User: I have an antibody Fv designed against the CRISPR-associated endonuclease Cas2 from an uncultured Methanobrevibacter sp. How does it sit on the target?

Target: MYTLISFDIKYKTNQVKIENILRHFGLKKIQNNTYIGKLNNLEINYIKNNISSTINNNDTLIIFPICDRCYSKKESFGGEIKFREDLYRVF

Starting design: VH: QVQLQQSGPELVKPGASVKISCKASGYDFLSSNANWVKQRPGQGLEWIGRIFYGSINTNYSEKFKGKATLTADKSSSTAYMHLSSLTSVDSAVYFCARYEFDPSSGEDVVYWGQGTSVTVSS VL: DILLTQSPAILSVSPGERVSLSCRASQSVDYPLHWYQQRTNGSPRPLIKYASTLDSGIPSRFSGSGSGTDFTLNINSVESEDIADYFCQQTEDAPYTFGAGTKLELK

Predicted structure:
């Protein structure tokens, strides 16, 4: 399922750790502090466990699951944003 | 420590296919992915794609779509790359590289296999 | 795709010299810019990860710096064992591209 993750993290060292795990699971940075990618439940749960051990009470992080149909209707304005395209072949 | 063992050299005819294996030991499935890299003689490194061991999700370089197919067997801790319709430009050393996320550092640790030579005879 | 341009292509040095290898990205790379050493017939050896983190077991004469589009690998005092090819790689966005490399050789 497509998953949007956005955050506001006070300390740079903690933000870098969060960004690294998101990149590790193939999420793409589409704006400052905003990542998108396709994740399964095992990957989401691993990420959540890492988030809770990394951020503190002054930080925020949100996770929005996005259905395929909703994702296909996305719009963007201004400079070009390259969204993740999933070329998964179903056989 | 993590060790990666790739399958042995392949000498094949044009039009054939090969399947290269990369077995890993001493790792965590959920925190790792396998990357595949091509290196032609005297050339640089080309990223082919990656596969996540847990989810089996794949991501390919556009150049290698239709050429390479990545799979994994969780029970044997083995990643595979299938190369189809081989020609002389596919003659190269193929490396697997395992990226394991380390939650304490917040950084990946990368381990490389020894490489698998594929030679396509004309 | 993020293109990485390495310079120089070949660098001839004497033992004990300080060298700097350049990697320039076509798009901004925040931190996931990595450096590898590759000896003849060898596998890539991780040296520097995330622009500046020294990999385990790597001598302190190696260091990395840079951010955004400009990155540097430094070797403070070259030793004969450092003769190899050096590659940068980005893992900011797939495809995880490599630079063409810098060949370090003895004079």

Model: It sits mainly on the target helix carrying N20, R23 and H24. Heavy F101 lies against N20, I21 and H24, while heavy D108 and the backbone of heavy S31 hydrogen-bond to H24. Heavy L30 and S55 reach a neighbouring helix bearing L42, E43 and Y46. Light D30, E92 and D93 form salt bridges with the target's R23, K28 and K29.

Every structure and effect here is a computed prediction, with no binding measurements behind it. Numbering runs sequentially along each chain, and each variant is compared with its parent, the best design so far.

User: Heavy N57 grazes the target's K38 and E43, and light T91 grazes R23. Would heavy N57F with light T91V make a stronger or weaker binder?

Model: Neither; predicted binding is comparable, so the parent stays. Heavy F57 rests against the target's K38 and R89, and light V91 still only skims R23. Heavy F52 loses contact with H24, so gains and losses may cancel.

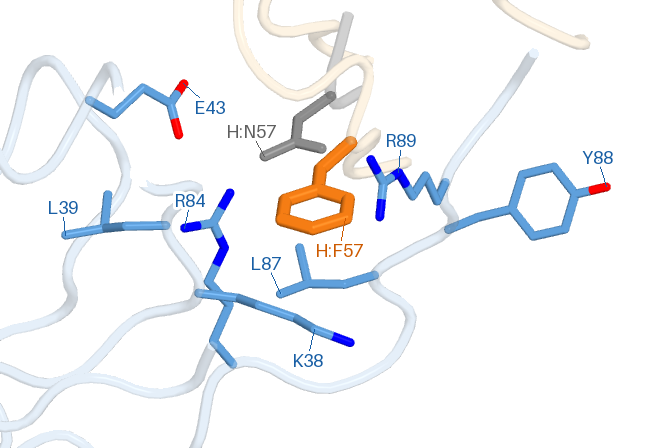
Heavy N57F near the target's K38, E43 and R89, with the old side chain gray, the new one orange and target residues blue. Only one of the repeated predictions is pictured each time, with dashes for its possible hydrogen bonds; the description keeps to bonds found in a majority of the models.

User: Heavy P103 brushes the target's Y46 and N50, and light Y50 lies against N20. Characterise the effect of heavy P103D with light Y50K.

Model: Strongly unfavourable: predicted binding suffers badly, and both mutations are dropped. No reliable placement emerges, so there are no new contacts to read. Proline may brace CDR-H3, and lysine is a poor substitute for a flat ring, but either mutation could be responsible.

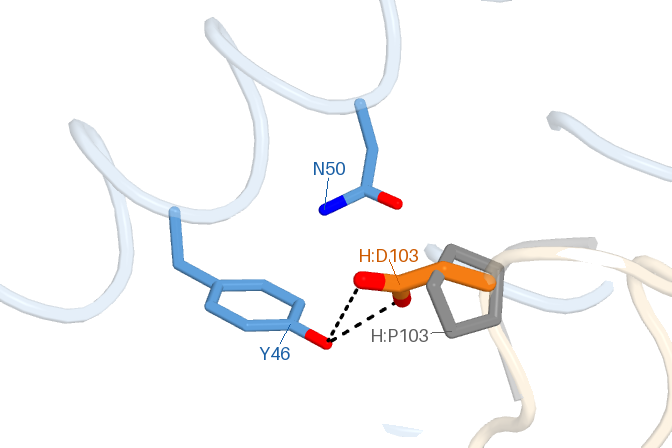
Heavy P103D beside the target's Y46 and N50.

User: Heavy G54 has no steady contact with the target. Should I expect heavy G54S to leave binding intact, or change it?

Model: Expect a change for the better, and this variant becomes the parent. Heavy S54 hydrogen-bonds to the target's N40 through both backbone and side chain, and rests against E43. A small hydroxyl group suits this polar spot and probably anchors CDR-H2, outweighing losses such as the salt bridge from light D30 to R23.

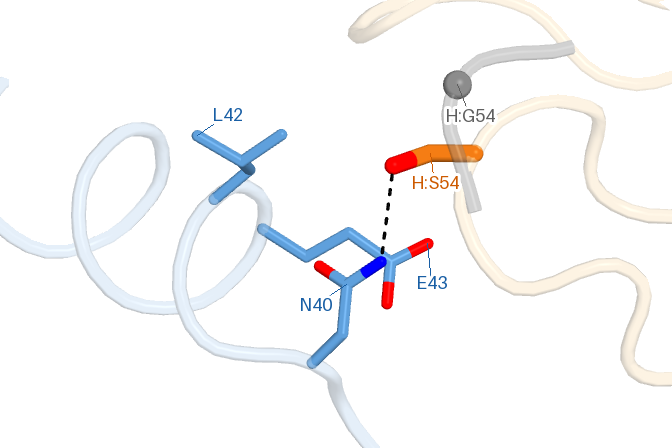
Heavy G54S with the target's N40, L42 and E43.

User: Light E92 forms a salt bridge with the target's R23, while light A94 makes no lasting contact. Is light E92L with A94Y likely to hurt the interaction?

Model: No, it is predicted to help, and both mutations join heavy G54S in the parent. Light L92 only skims R23, but light Y94 lies against the target's R84. Light Y31 gains hydrogen bonds to E19 and R23, and heavy R50 gains one to the H24 backbone. Aromatic rings pack well against arginine, which may repay the lost salt bridge, though neither mutation can be credited alone.

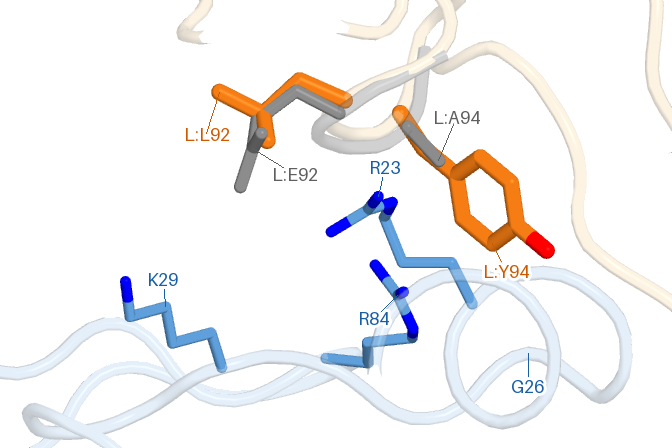
Light E92L and A94Y with the target's R23, G26, K29 and R84.

User: Heavy E100 just reaches the target's H24, and the backbone of heavy G106 hydrogen-bonds to N20. Does heavy E100G with G106R reduce the binder's hold?

Model: Yes, the predicted hold is greatly reduced, and the parent stays. The complex has no dependable arrangement. Removing one glycine and adding another could reshape CDR-H3, and arginine might be repelled by the target's nearby K17, but both explanations are conjecture.

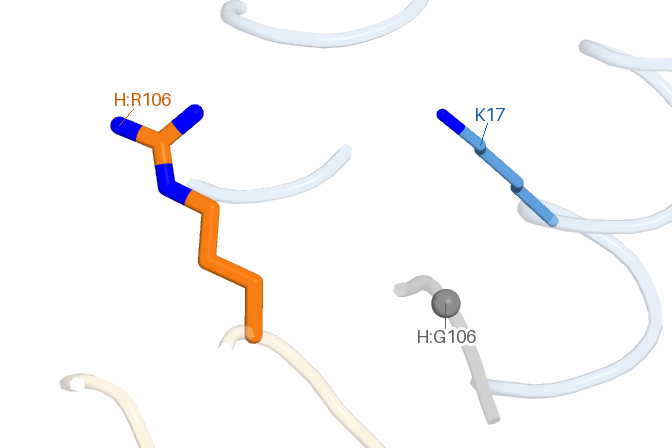
Heavy G106R near the target's K17, with the variant laid onto the parent's pose.

User: Light P32 now only brushes the target's R23, and light Y50 still rests on N20. Assess whether light P32F with Y50F gains or loses affinity.

Model: It is predicted to lose a great deal, so neither is kept. Light F32 packs against R23 and light F50 against N20, yet heavy R50 loses its bond to the H24 backbone and heavy F101 leaves the target's N50. Those changes hardly explain so large a drop. Replacing proline may distort CDR-L1, or the tyrosine hydroxyl may matter.

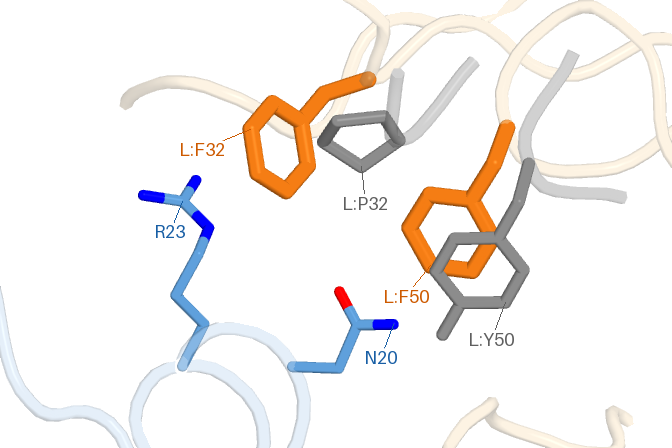
Light P32F and Y50F with the target's N20 and R23.

User: Light T91 makes only glancing contact with the target's R23. Would light T91W be a stronger or weaker binder?

Model: Weaker in the prediction, and the parent stays. Tryptophan engages R23 no more closely, while heavy R50 and F101 lose contacts with the target. Since valine was tolerated in a paired variant, the likely problem is bulk, perhaps crowding where the heavy and light chains meet.

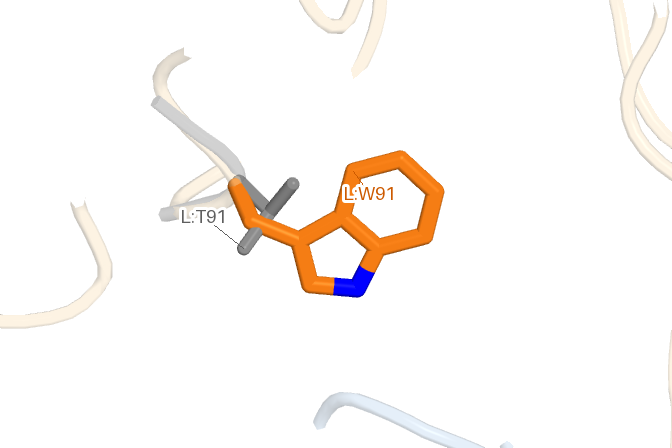
Light T91W, with no target residue close enough to be drawn.

User: Heavy N59 grazes the target's R84, and light D93 forms salt bridges with K28 and R84. Characterise the effect of heavy N59Q with light D93F.

Model: Unfavourable: predicted binding suffers, and the pair is discarded. Heavy Q59 reaches the backbone of the target's G26 with a hydrogen bond, but light F93 finds no stable partner. Losing the negative charge beside that basic patch is a plausible cause, although this pair cannot isolate it.

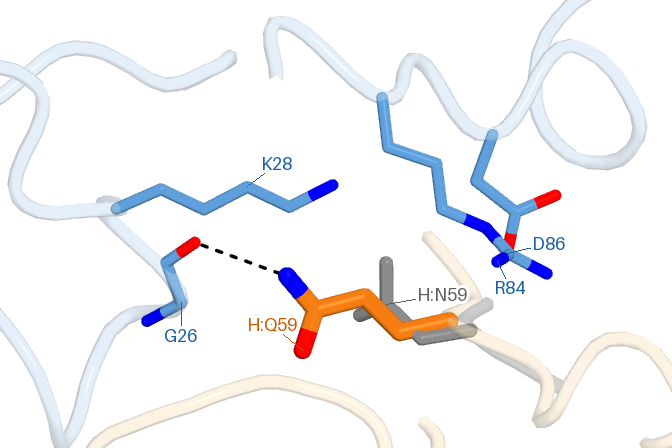
Heavy N59Q near the target's G26, K28 and R84.

User: Heavy D108 presses against the target's H24 and hydrogen-bonds to it, while heavy E100 only brushes it. Should I expect heavy E100Y with D108L to leave binding intact?

Model: Expect a large change for the worse; the parent stays. Both new side chains merely skim H24, and heavy S54 loses its side-chain bond to N40. Leucine cannot replace aspartate's hydrogen bond, which may be the cause. However, both variants that replace heavy E100 fare badly, so that residue may also matter, perhaps for loop shape.

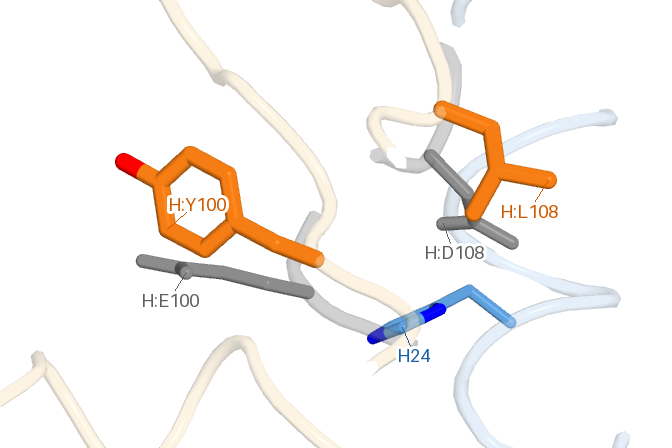
Heavy D108L and E100Y around the target's H24.

User: Heavy F101 nestles among the target's N20, I21, H24, Y46 and N50. Is heavy F101Y likely to hurt the interaction?

Model: No, the predicted interaction stays about the same, and the parent keeps phenylalanine. Tyrosine preserves those contacts apart from N50. The ring probably does the work between these helices, with the hydroxyl adding no evident benefit.

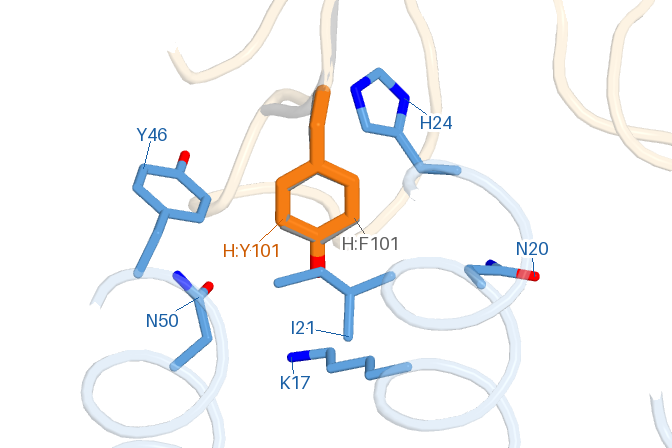
Heavy F101Y among the target's N20, I21, H24, Y46 and N50.

User: Heavy R50 hydrogen-bonds to the backbone of the target's H24. Does heavy R50H reduce the hold?

Model: No, the predicted hold is essentially unaffected, and the parent stays. Histidine makes no steady target contact, but heavy F52 settles against H24 and G26, possibly compensating. The arginine's hydrogen bond appears dispensable, as does the salt bridge from heavy K65 to the target's E85, which also disappears.

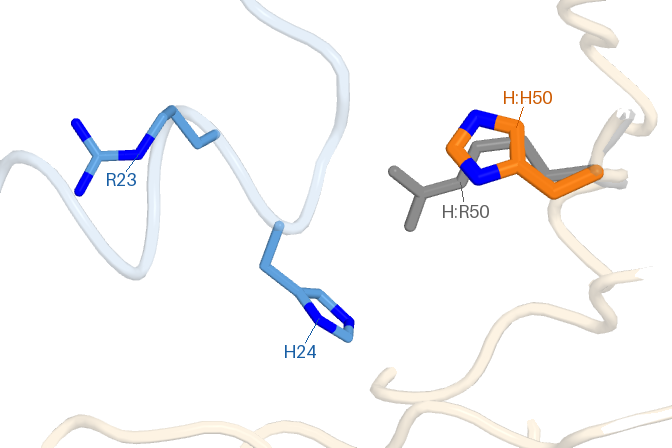
Heavy R50H near the target's R23 and H24.

User: Heavy L30 lies against the target's L42, E43 and Y46. Assess whether heavy L30V gains or loses affinity.

Model: Likely neither; predicted affinity holds, and the mutation is not carried forward. Valine touches the same residues, although heavy F101 slips away from Y46 and N50. This largely hydrophobic patch seems to accept either aliphatic side chain.

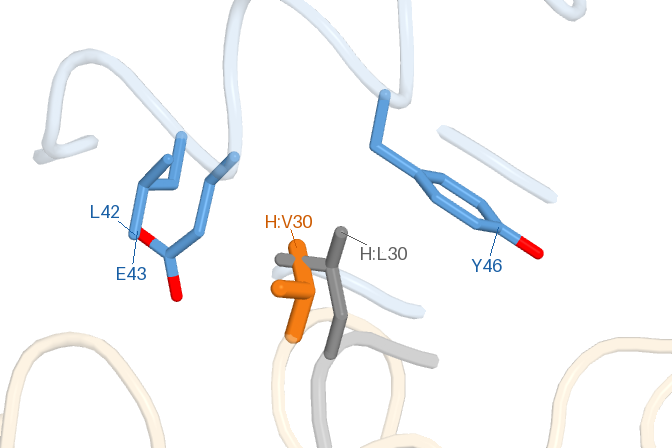
Heavy L30V against the target's L42, E43 and Y46.

User: Return to light D93 and its salt bridges with the target's K28 and R84. Would light D93N be stronger or weaker?

Model: Weaker, as modelled, so aspartate stays. Asparagine has nearly the same shape but no charge, and it keeps no steady target contact. This single mutation points to the charge itself as important, which also fits the decline in the variant containing light D93F.

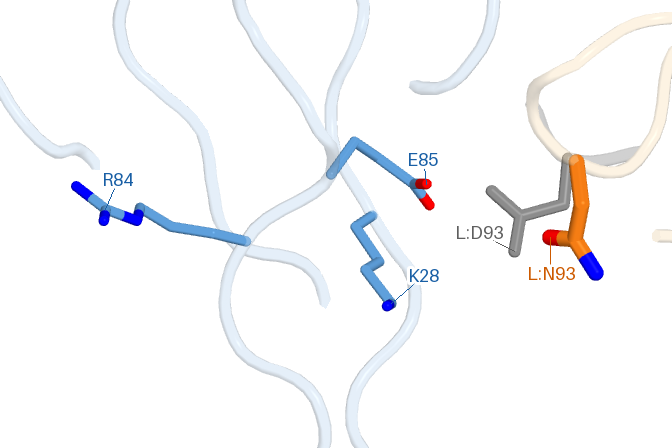
Light D93N with the target's K28, R84 and E85.

User: The parent still has heavy R50 bonded to the target's H24 backbone. Characterise the effect of heavy R50E.

Model: Strongly unfavourable: predicted binding falls sharply, and the parent stays. Glutamate finds no stable target partner and the binder shifts. Heavy S31 loses H24 and Y46, while heavy F52 moves from F25 to R23 and H24. Histidine gave up the same hydrogen bond harmlessly, so the negative charge is the likelier problem, possibly disturbing the antibody's own loops.

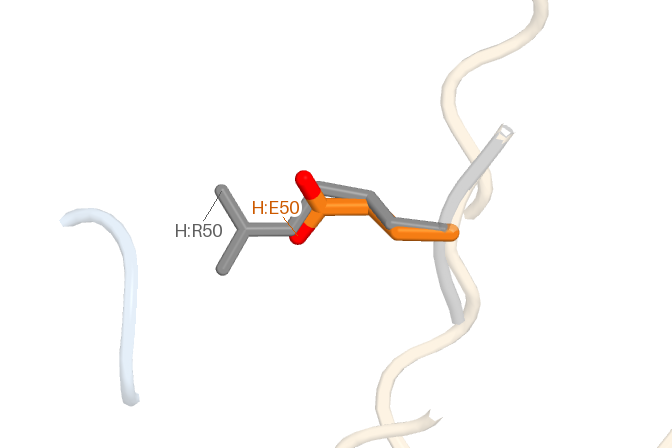
Heavy R50E, with the parent laid onto the variant's pose and no target residue close enough to be drawn.

User: Heavy Y99 grazes the target's H24, and light T91 grazes R23. Should I expect heavy Y99F with light T91V to change binding?

Model: Expect it to stay intact, with the parent unchanged. Both replacements keep the same marginal contacts. Each preserves roughly the original shape while giving up a hydroxyl, suggesting that neither hydroxyl contributes much.

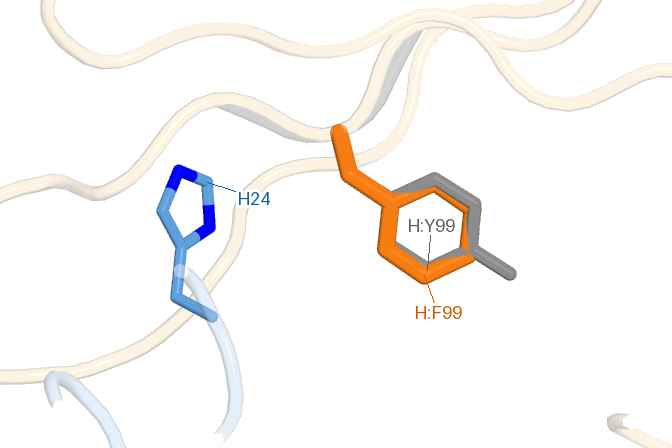
Heavy Y99F beside the target's H24.

User: Which design is best overall?

Model: The one carrying heavy G54S, light E92L and light A94Y. It is predicted to bind better than the starting design, with a confidently modelled interface.

Final design: VH: QVQLQQSGPELVKPGASVKISCKASGYDFLSSNANWVKQRPGQGLEWIGRIFYSSINTNYSEKFKGKATLTADKSSSTAYMHLSSLTSVDSAVYFCARYEFDPSSGEDVVYWGQGTSVTVSS VL: DILLTQSPAILSVSPGERVSLSCRASQSVDYPLHWYQQRTNGSPRPLIKYASTLDSGIPSRFSGSGSGTDFTLNINSVESEDIADYFCQQTLDYPYTFGAGTKLELK

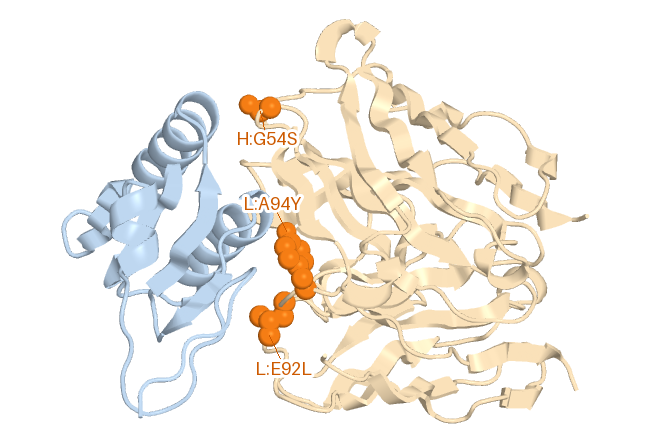
The final complex, with the target pale blue, the binder pale orange and side chains that differ from the start as orange spheres.

User: What does this target want from a binder?

Model: The predictions favor an aromatic ring at heavy 101, either phenylalanine or tyrosine, between the target's H24 and Y46. They favor an aliphatic residue at heavy 30 against L42 and Y46, serine at heavy 54 for N40, and a negative charge at light 93 for K28 and R84. Light L92 and Y94 are favored as a pair, with the tyrosine against R84 and light Y31 bonding to E19 and R23.

Heavy D108 at H24, heavy G106 and light Y50 at N20, and heavy E100, heavy P103 and light P32 are safest retained, though the evidence comes only from paired mutations. The predictions argue against glutamate at heavy 50, a bulky ring at light 91, removing the charge at light 93, and drastic changes to CDR-H3.